Editing a minibinder against a GFA family protein

The target, a GFA family protein from Alphaproteobacteria: MNQSEQVYAPKNQSEQVSGGCFCGSVRYEARAYIRDAYYCHCRTCQKSSGAPAGIGIFVEPGSLRFTKGEPQFFQTSPFAERGFCRDCGSRLMWKHIGTQHPEYTNLDVGCLDHPERVVPTSHQCVESQLPWYQFDDGLPRLRSEEIPELVALWDSASKTK

The starting binder, 63 residues long: GIAAAMGISPEDFDIYLRAFGRLTSEHPLGYSLADLPPAERAVVERVKPRIARRLKQLQDQYQ

Predicted structure:
């Protein structure tokens, strides 16, 4: 968890979810905020997933449990790593690196057992949004510098010791 | 950090982060900088392009 409830403070109750990779080697259960999903249009999400955007949900800290296997991780920024199945390549999750938010985890919606239950509420990092991947959904559209939690993560990662 | 690298005072950086924290929490369906009080809006408008540049620099350096 960040140091305050104001970093992506949940607007809804968390709900029980389950999911896993394409091949079944990695399975999980968690409580997550499925009614407050986000599209992330950043280049990191595009490159690390191979899709035009990432789509994620926040996990209630401490609730994630792997019921089969475990993901492998690749660091994609100074403050985060992406979990994927080493057997089939499915991208499963985002995880914070460091001491500020040691249990901050987001799940990629596509690997949920019931992804249809998810409700997106925002488009983030739209400065990198692809011109042919546009939506008429009326959701707020935020640039990276307009997301204080993201700015804070980069600020912390850029400080000298 | 970002503020020092871009010549932004710590006070202005704090105003910036708090302003966007309030905007996003108070306007979940979308906001405008005009939703800020005039003094805060002036700081945000001055500071925002510098923060945007610094974020791009940091992202590019990591890749």
């Amino acid at each position: 968890m960040n140091q305050s409830e104001q970093v992506y403070a949940p607007k809804n109750q968390s709900e029980q979810v389950s999911g896993g990779c394409f091949c079944g080697s990695v399975r999980y259960e968690a409580r997550a905020y499925i009614r407050d999903a986000y599209y992330c249009h950043c280049r990191t999400c595009q490159k690390s997933s191979g899709a035009p955007a990432g789509i994620g949900i926040f996990v209630e800290p401490g609730s994630l449990r792997f019921t089969k296997g475990e993901p492998q991780f690749f660091q994609t920024s100074p403050f985060a790593e992406r979990g994927f199945c080493r057997d089939c390549g499915s991208r499963l999750m985002w995880k914070h690196i460091g001491t500020q938010h040691p249990e901050y985890t987001n799940l990629d919606v596509g690997c949920l057992d019931h992804p249809e239950r998810v409700v997106p509420t925002s488009h983030q990092c739209v400065e990198s949004q692809l011109p042919w991947y546009q939506f008429d959904d009326g959701l707020p559209r935020l640039r990276s510098e307009e997301i204080p939690e993201l700015v804070a993560l980069w600020d912390s990662a850029s400080k000298t010791k | 950090g970002i503020a020092a690298a871009m010549g932004i005072s710590p006070e202005d950086f704090d105003i910036y982060l708090r302003a966007f924290g309030r905007l996003t929490s108070e306007h979940p369906l979308g906001y405008s900088l005009a939703d800020l009080p005039p003094a805060e809006r002036a700081v945000v408008e001055r500071v925002k392009p510098r923060i945007a540049r610094r974020l791009k620099q940091l992202q590019d350096q990591y890749q």

The site centers on the target's acidic loop pair, Glu145 and Glu146, and a helical stretch bearing Pro148, Val151, Trp154 and Asp155. The binder's three helices meet this surface, and its Tyr62 reaches the target's Gln75 to Pro78.

All structures and effects on binding here are computed predictions, not laboratory measurements. Each mutant is built on and compared with the reference, the best design so far, beginning with the starting binder.

1. Problem: How does G1D/Y16A fare? Solution: It scores below the reference. In helix 2, Ala16 cannot make Tyr16's hydrogen bond to the backbone of the target's Glu145. At the binder's tip, Asp1 meets the target's Lys159 but also approaches its Asp155. The missing bond and the like charges may both hurt.

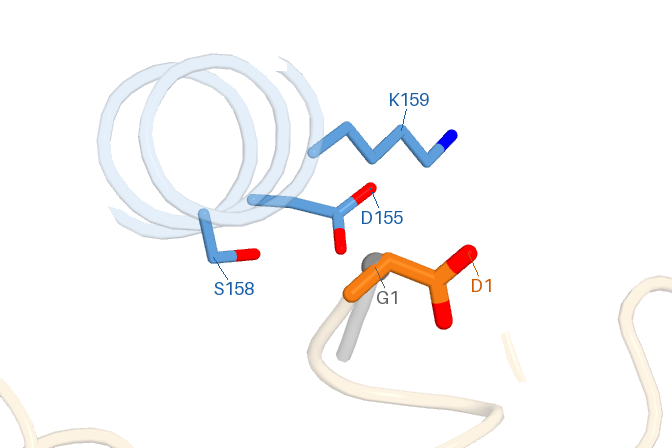
G1D near the target's Asp155, Ser158 and Lys159, with old side chains gray, new ones orange and target residues blue. Dashes in these pictures mark polar contacts in a single prediction; the text counts only contacts that most of the models share.

2. Problem: What does G1F/L58T/Q63E do? Solution: The mutant scores far below the reference, with no reliable placement on the target. The binder's end residues were only marginal contacts, but Leu58 in helix 3 lay against the target's Trp154 and Ser158. Smaller, polar threonine may suit that spot poorly.

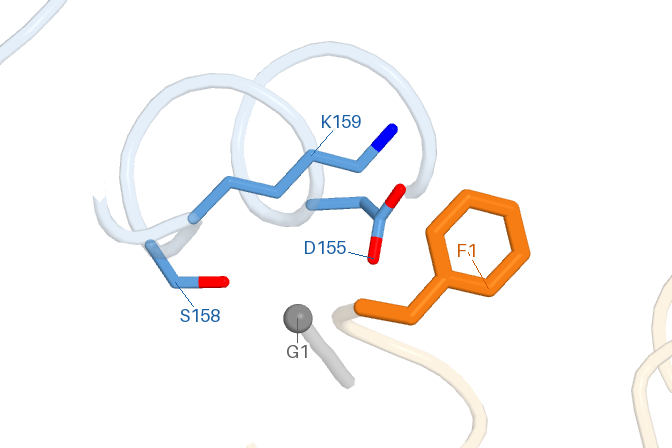
G1F overlaid on the reference pose, by the target's Asp155, Ser158 and Lys159.

3. Problem: What follows from P28I/A52L? Solution: It falls far below the reference. Loop residue Pro28 grazed the target's Pro140, whereas Ile28 meets its Lys11. Leu52 keeps alanine's contact with the target's Glu145, and the binder's Tyr62 loses its hydrogen bond to Gln75. Removing proline may loosen the loop.

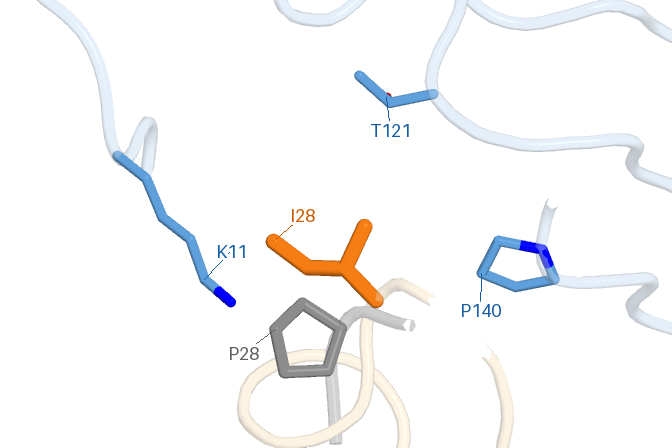
P28I with the target's Lys11, Thr121 and Pro140.

4. Problem: Where does I2L/F20A/T24D land? Solution: Far below the reference, and the binder shifts position. Leu2 in helix 1 holds the target's Asp155 but loses Trp154. In helix 2, Ala20 reaches the target's Pro148 but no longer Glu146, and Asp24 finds no steady partner. Thinner hydrophobic packing is a plausible cause.

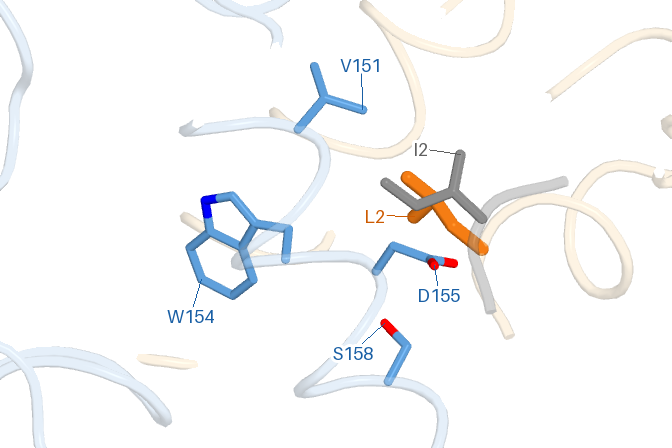
I2L with the target's Val151, Trp154, Asp155 and Ser158.

5. Problem: How does P28F/L29F/K48S compare? Solution: It scores far below the reference, and its binding arrangement is uncertain. Lys48 in helix 3 formed salt bridges with the target's Glu145 and Glu146, which serine cannot do. The two bulky rings added to the binder's loop could also contribute.

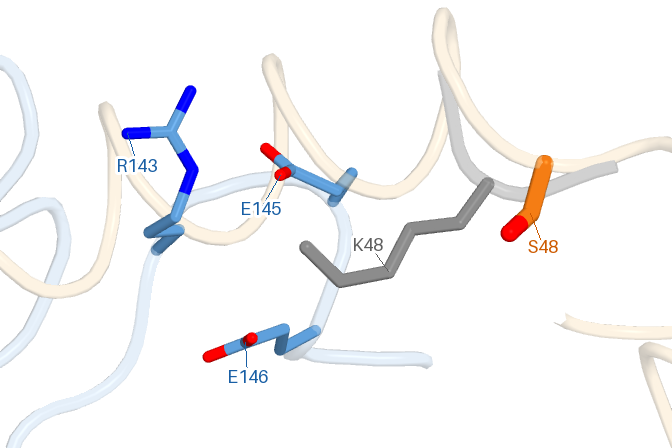
K48S overlaid on the reference pose, by the target's Arg143, Glu145 and Glu146.

6. Problem: What comes of F20M/I51V? Solution: This mutant scores above the reference and replaces it. Met20 keeps the target's Glu146 while releasing Pro148, and Val51 in helix 3 retains Glu145 and Val151. The binder's Pro28 and Leu29 now rest on the target's Pro140. Slimmer side chains may let the surfaces settle together, though neither edit is tested alone.

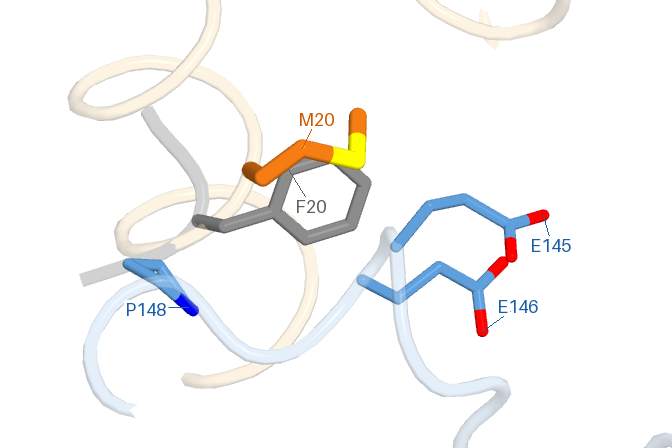
F20M with the target's Glu145, Glu146 and Pro148.

7. Problem: What is the effect of I2S/L58R? Solution: The score drops below the reference. Ser2 adds a hydrogen bond to the target's Asp155 but leaves Trp154. Arg58 bonds to that tryptophan's backbone and still lies against it, but loses the target's Ser158. The new polar bonds apparently do not repay the lost packing.

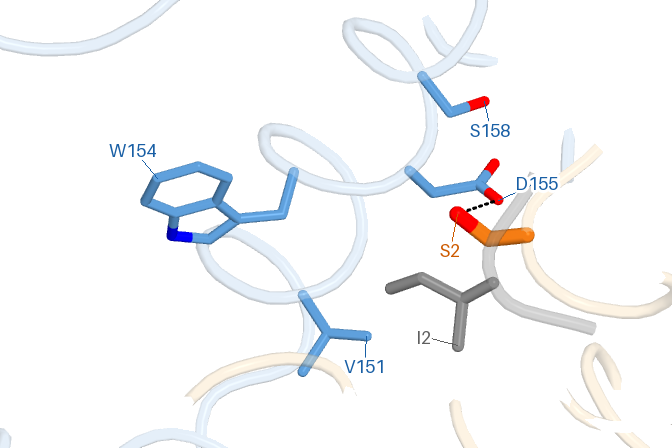
I2S with the target's Val151, Trp154, Asp155 and Ser158.

8. Problem: How does F13P/L58Y/Y62E do? Solution: It scores far below the reference, with no dependable pose. Phe13 covered the target's Val151 and Asp155, and proline there may distort helix 2. Glu62 removes the ring that lay along the target's Gln75 to Pro78, while Tyr58 adds bulk where leucine met Trp154.

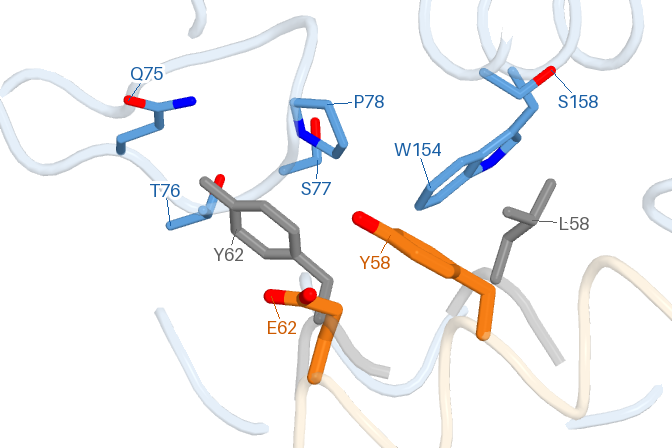
Y62E and L58Y overlaid on the reference pose, by the target's Gln75 to Pro78, Trp154 and Ser158.

9. Problem: What happens with I2V/A3S/L17F? Solution: The result is far below the reference. Val2 keeps isoleucine's contacts and adds a backbone hydrogen bond to the target's Ser158, while Ser3 stays peripheral. In helix 2, Phe17 retains the target's Pro148 but trades Val151 for Ala152, so the ring may fit less well than leucine.

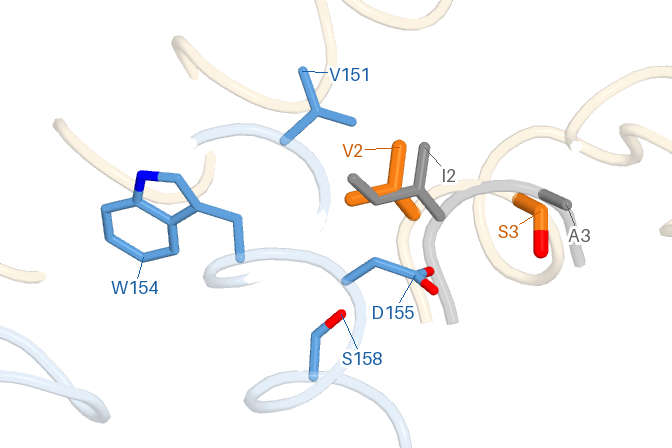
I2V and A3S with the target's Val151, Trp154, Asp155 and Ser158.

10. Problem: Where does Y16H/L29I/Y31D stand? Solution: Below the reference. His16 preserves the bond to the target's Glu145 backbone, and Ile29 moves from the target's Leu139 and Pro140 to Leu142 and Glu146. Loop residue Tyr31 lay against Glu146 and hydrogen-bonded to it. Asp31 does neither, and the glutamate may repel it.

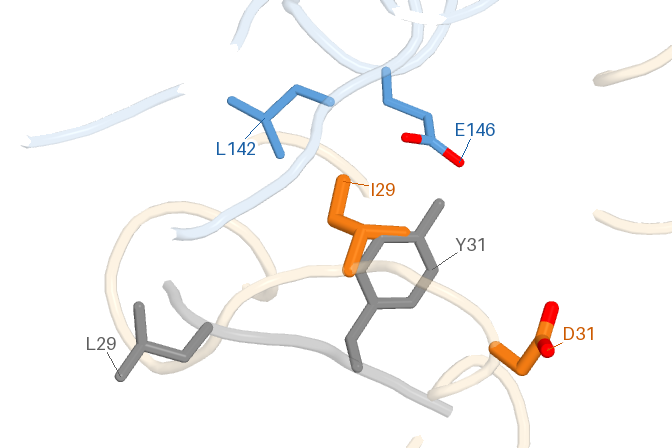
L29I and Y31D by the target's Leu142 and Glu146, with the old binder overlaid on the new pose.

11. Problem: What does D14F/Y16R yield? Solution: A score far below the reference, without a trustworthy pose. Asp14 had no steady target contact, so phenylalanine may simply expose a greasy ring on helix 2. Flexible Arg16 may fail to reproduce tyrosine's bond to the target's Glu145 backbone.

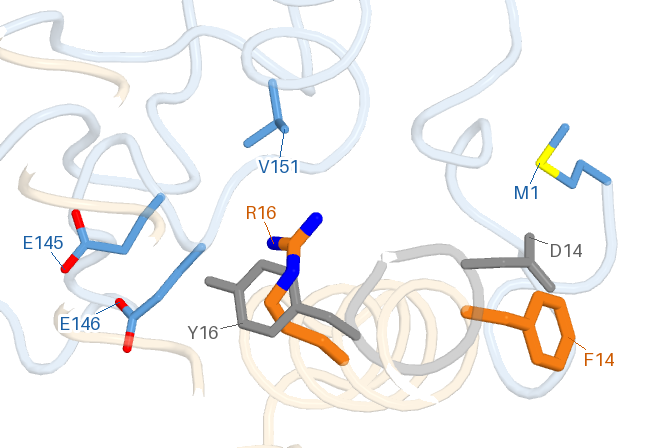
Y16R and D14F with the target's Met1, Glu145, Glu146 and Val151.

12. Problem: How does F13I/L29V/L58F perform? Solution: It ends far below the reference. Ile13 no longer reaches the target's Val151 and Asp155, and Val29 leaves Leu139 and Pro140. Phe58 keeps both of leucine's partners. The gap left by the ring at binder position 13 is a likely contributor.

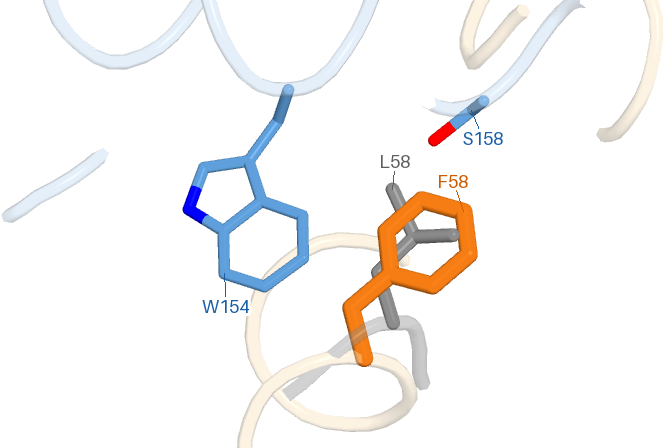
L58F with the target's Trp154 and Ser158.

13. Problem: What is the outcome of L17D/L29K/Y62Q? Solution: The mutant scores far below the reference. Asp17 loses the target's Val151 and only brushes Pro148, a nonpolar patch ill suited to a charge. Lys29 merely grazes the target's Pro140. Gln62 touches the target's Pro78 and Trp154 but lacks tyrosine's hydrogen bonds to Gln75 and the Ser77 backbone.

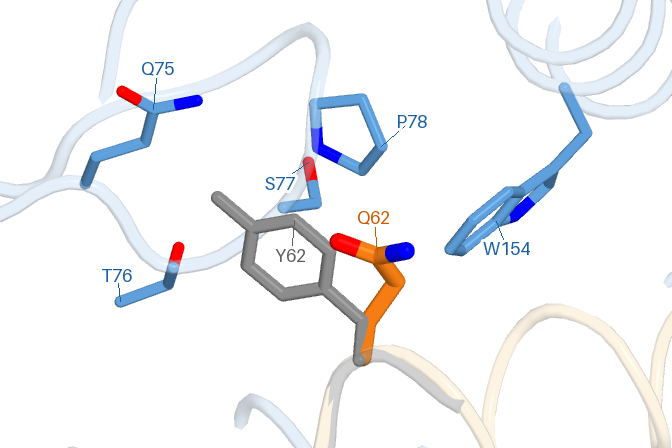
Y62Q with the target's Gln75 to Pro78 and Trp154.

14. Problem: How does G1N/M20Y/Q59R turn out? Solution: It sits far below the reference and has no convincing placement. Tyr20 may crowd the target's Glu146, although the similar phenylalanine fitted in the starting binder. Arg59 adds a charge where glutamine met the target's Trp154, and Asn1 changes a marginal contact. The cause remains unclear.

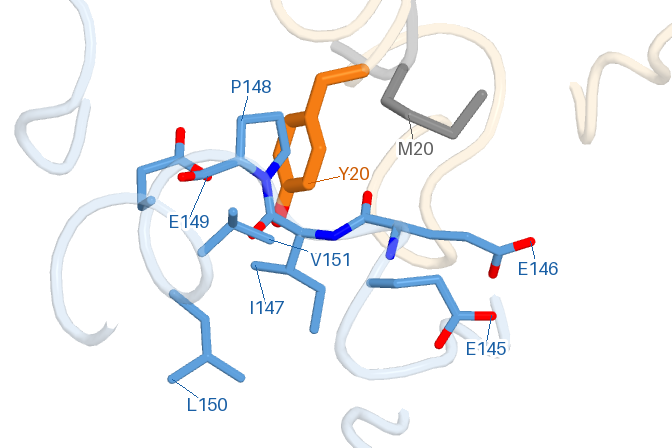
M20Y overlaid on the reference pose, by the target's Glu145 to Val151.

15. Problem: What results from M20H/L55Y/Q59M? Solution: The score is far below the reference. His20 adds the target's Pro148, and Met59 stays on Trp154. In helix 3, Tyr55 gains the target's Leu150 and a hydrogen bond to Trp154 but leaves Glu145. The binder's Ile2 loses Trp154 and its loop leaves Pro140, suggesting that the larger ring displaces other contacts.

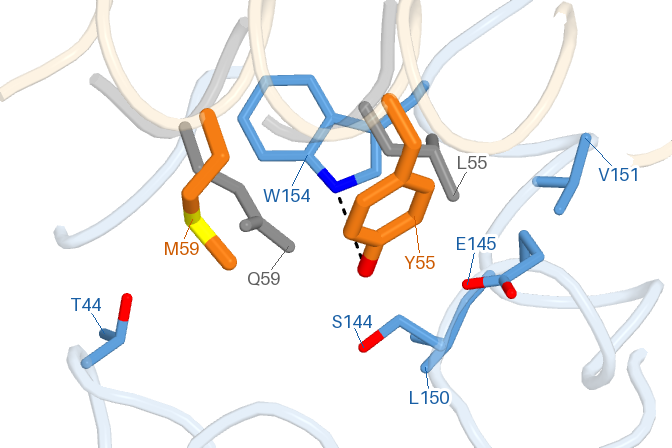
L55Y and Q59M with the target's Thr44, Ser144, Glu145, Leu150, Val151 and Trp154.

16. Problem: How does L17D/K48V/Y62L measure up? Solution: It scores far below the reference, and its position is unresolved. Asp17 brings charge to the target's Pro148 and Val151, Val48 cannot form salt bridges, and Leu62 lacks tyrosine's ring and hydroxyl. Any of these could matter.

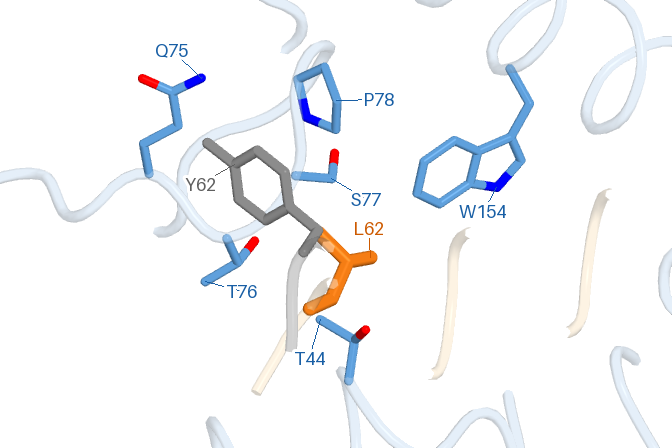
Y62L overlaid on the reference pose, by the target's Thr44, Gln75 to Pro78 and Trp154.

17. Problem: What does I2K/Y31H bring? Solution: A fall far below the reference. Despite its opposite charge, Lys2 hardly contacts the target's Asp155, and both the backbone bond and the Trp154 packing disappear. His31 keeps the hydrogen bond to the target's Glu146 without lying against it. Charge matching seems a poor substitute for fit.

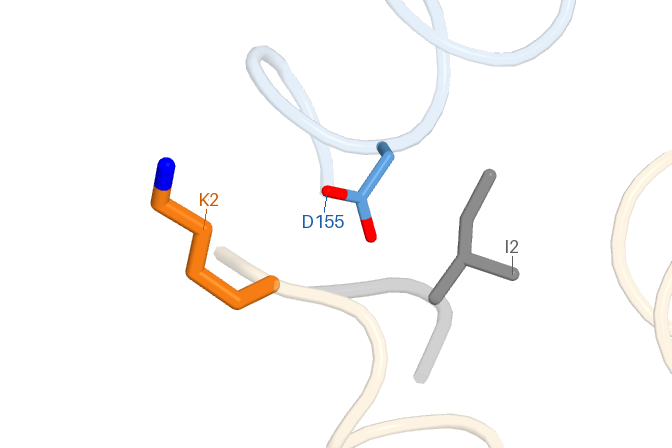
I2K by the target's Asp155, with the old binder overlaid on the new pose.

18. Problem: Where does T24V/L29E/A39D come out? Solution: It scores above the reference and takes its place. Val24 keeps threonine's contact with the target's Leu142, and a methyl group may suit that leucine better than a hydroxyl. Glu29 only skims the target's Gly138, the binder's loop leaves Pro140, and Asp39 in helix 3 has no steady partner. The contacts do not clearly explain the gain.

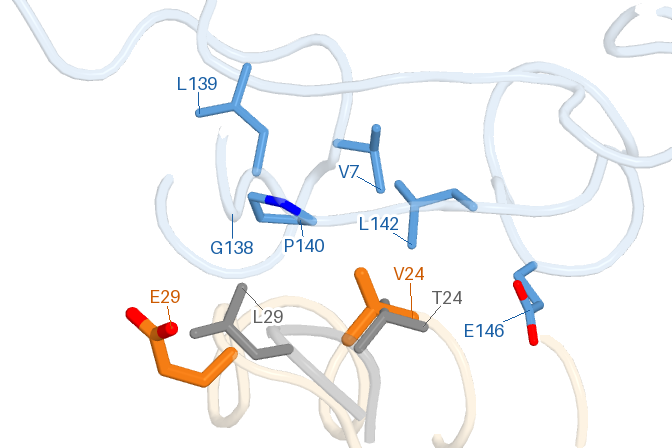
T24V and L29E with the target's Val7, Gly138 to Pro140, Leu142 and Glu146.

19. Problem: How does K48M/L58W/Q59V fare? Solution: It scores far below the reference. Met48 still touches the target's Glu145 and Glu146 without salt bridges, and relief from the like charge of Arg143 apparently does not compensate. Trp58 and Val59 keep their predecessors' partners, but the binder's Leu55 loses the target's Val151.

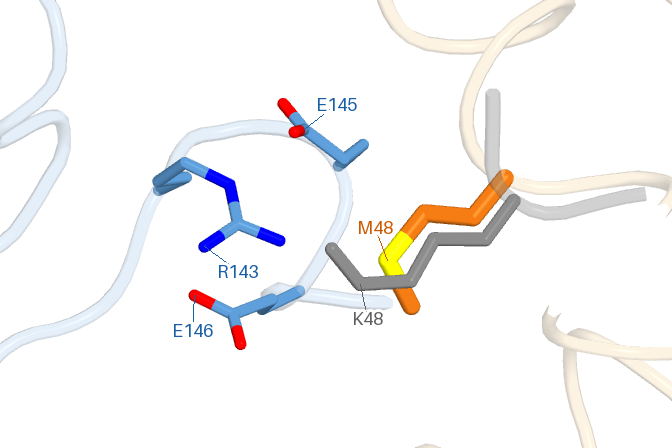
K48M with the target's Arg143, Glu145 and Glu146.

The best design is mutant 18, which carries F20M/T24V/L29E/A39D/I51V, scores above the start and has a confidently predicted interface: GIAAAMGISPEDFDIYLRAMGRLVSEHPEGYSLADLPPDERAVVERVKPRVARRLKQLQDQYQ

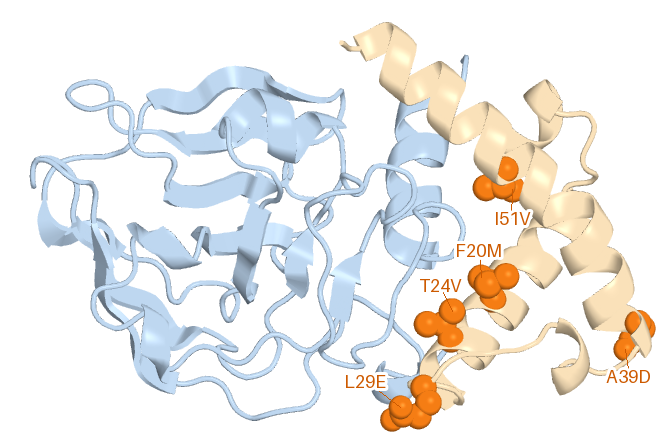
The final complex, target pale blue and binder pale orange, with side chains that differ from the start as orange spheres.

What does this target want from a binder? Every mutant combines edits, so lessons about single positions are inferences. The predictions favor hydrophobic cover for the target's helical stretch: binder Ile2 and Leu58 on Trp154, Phe13 and Leu17 on Val151, and Leu55 on both. Around the target's Glu145 and Glu146, they favor a positive charge at binder position 48, hydrogen-bonding tyrosines at 16 and 31, and modest nonpolar residues such as Met20 and Val51. At the edges, the binder's Val24 meets the target's Leu142, Gln59 meets Trp154, and Tyr62 meets Pro78, without its earlier hydrogen bonds. Contact with the target's Pro140 appears dispensable.

The predictions argue against polar or charged replacements at binder positions 2 and 17, an acid at 31, loss of the charge at 48 or the rings at 13 and 62, and aromatic bulk at 17, 55 or 58. An extra hydrogen bond is not expected to strengthen binding here if it costs hydrophobic packing.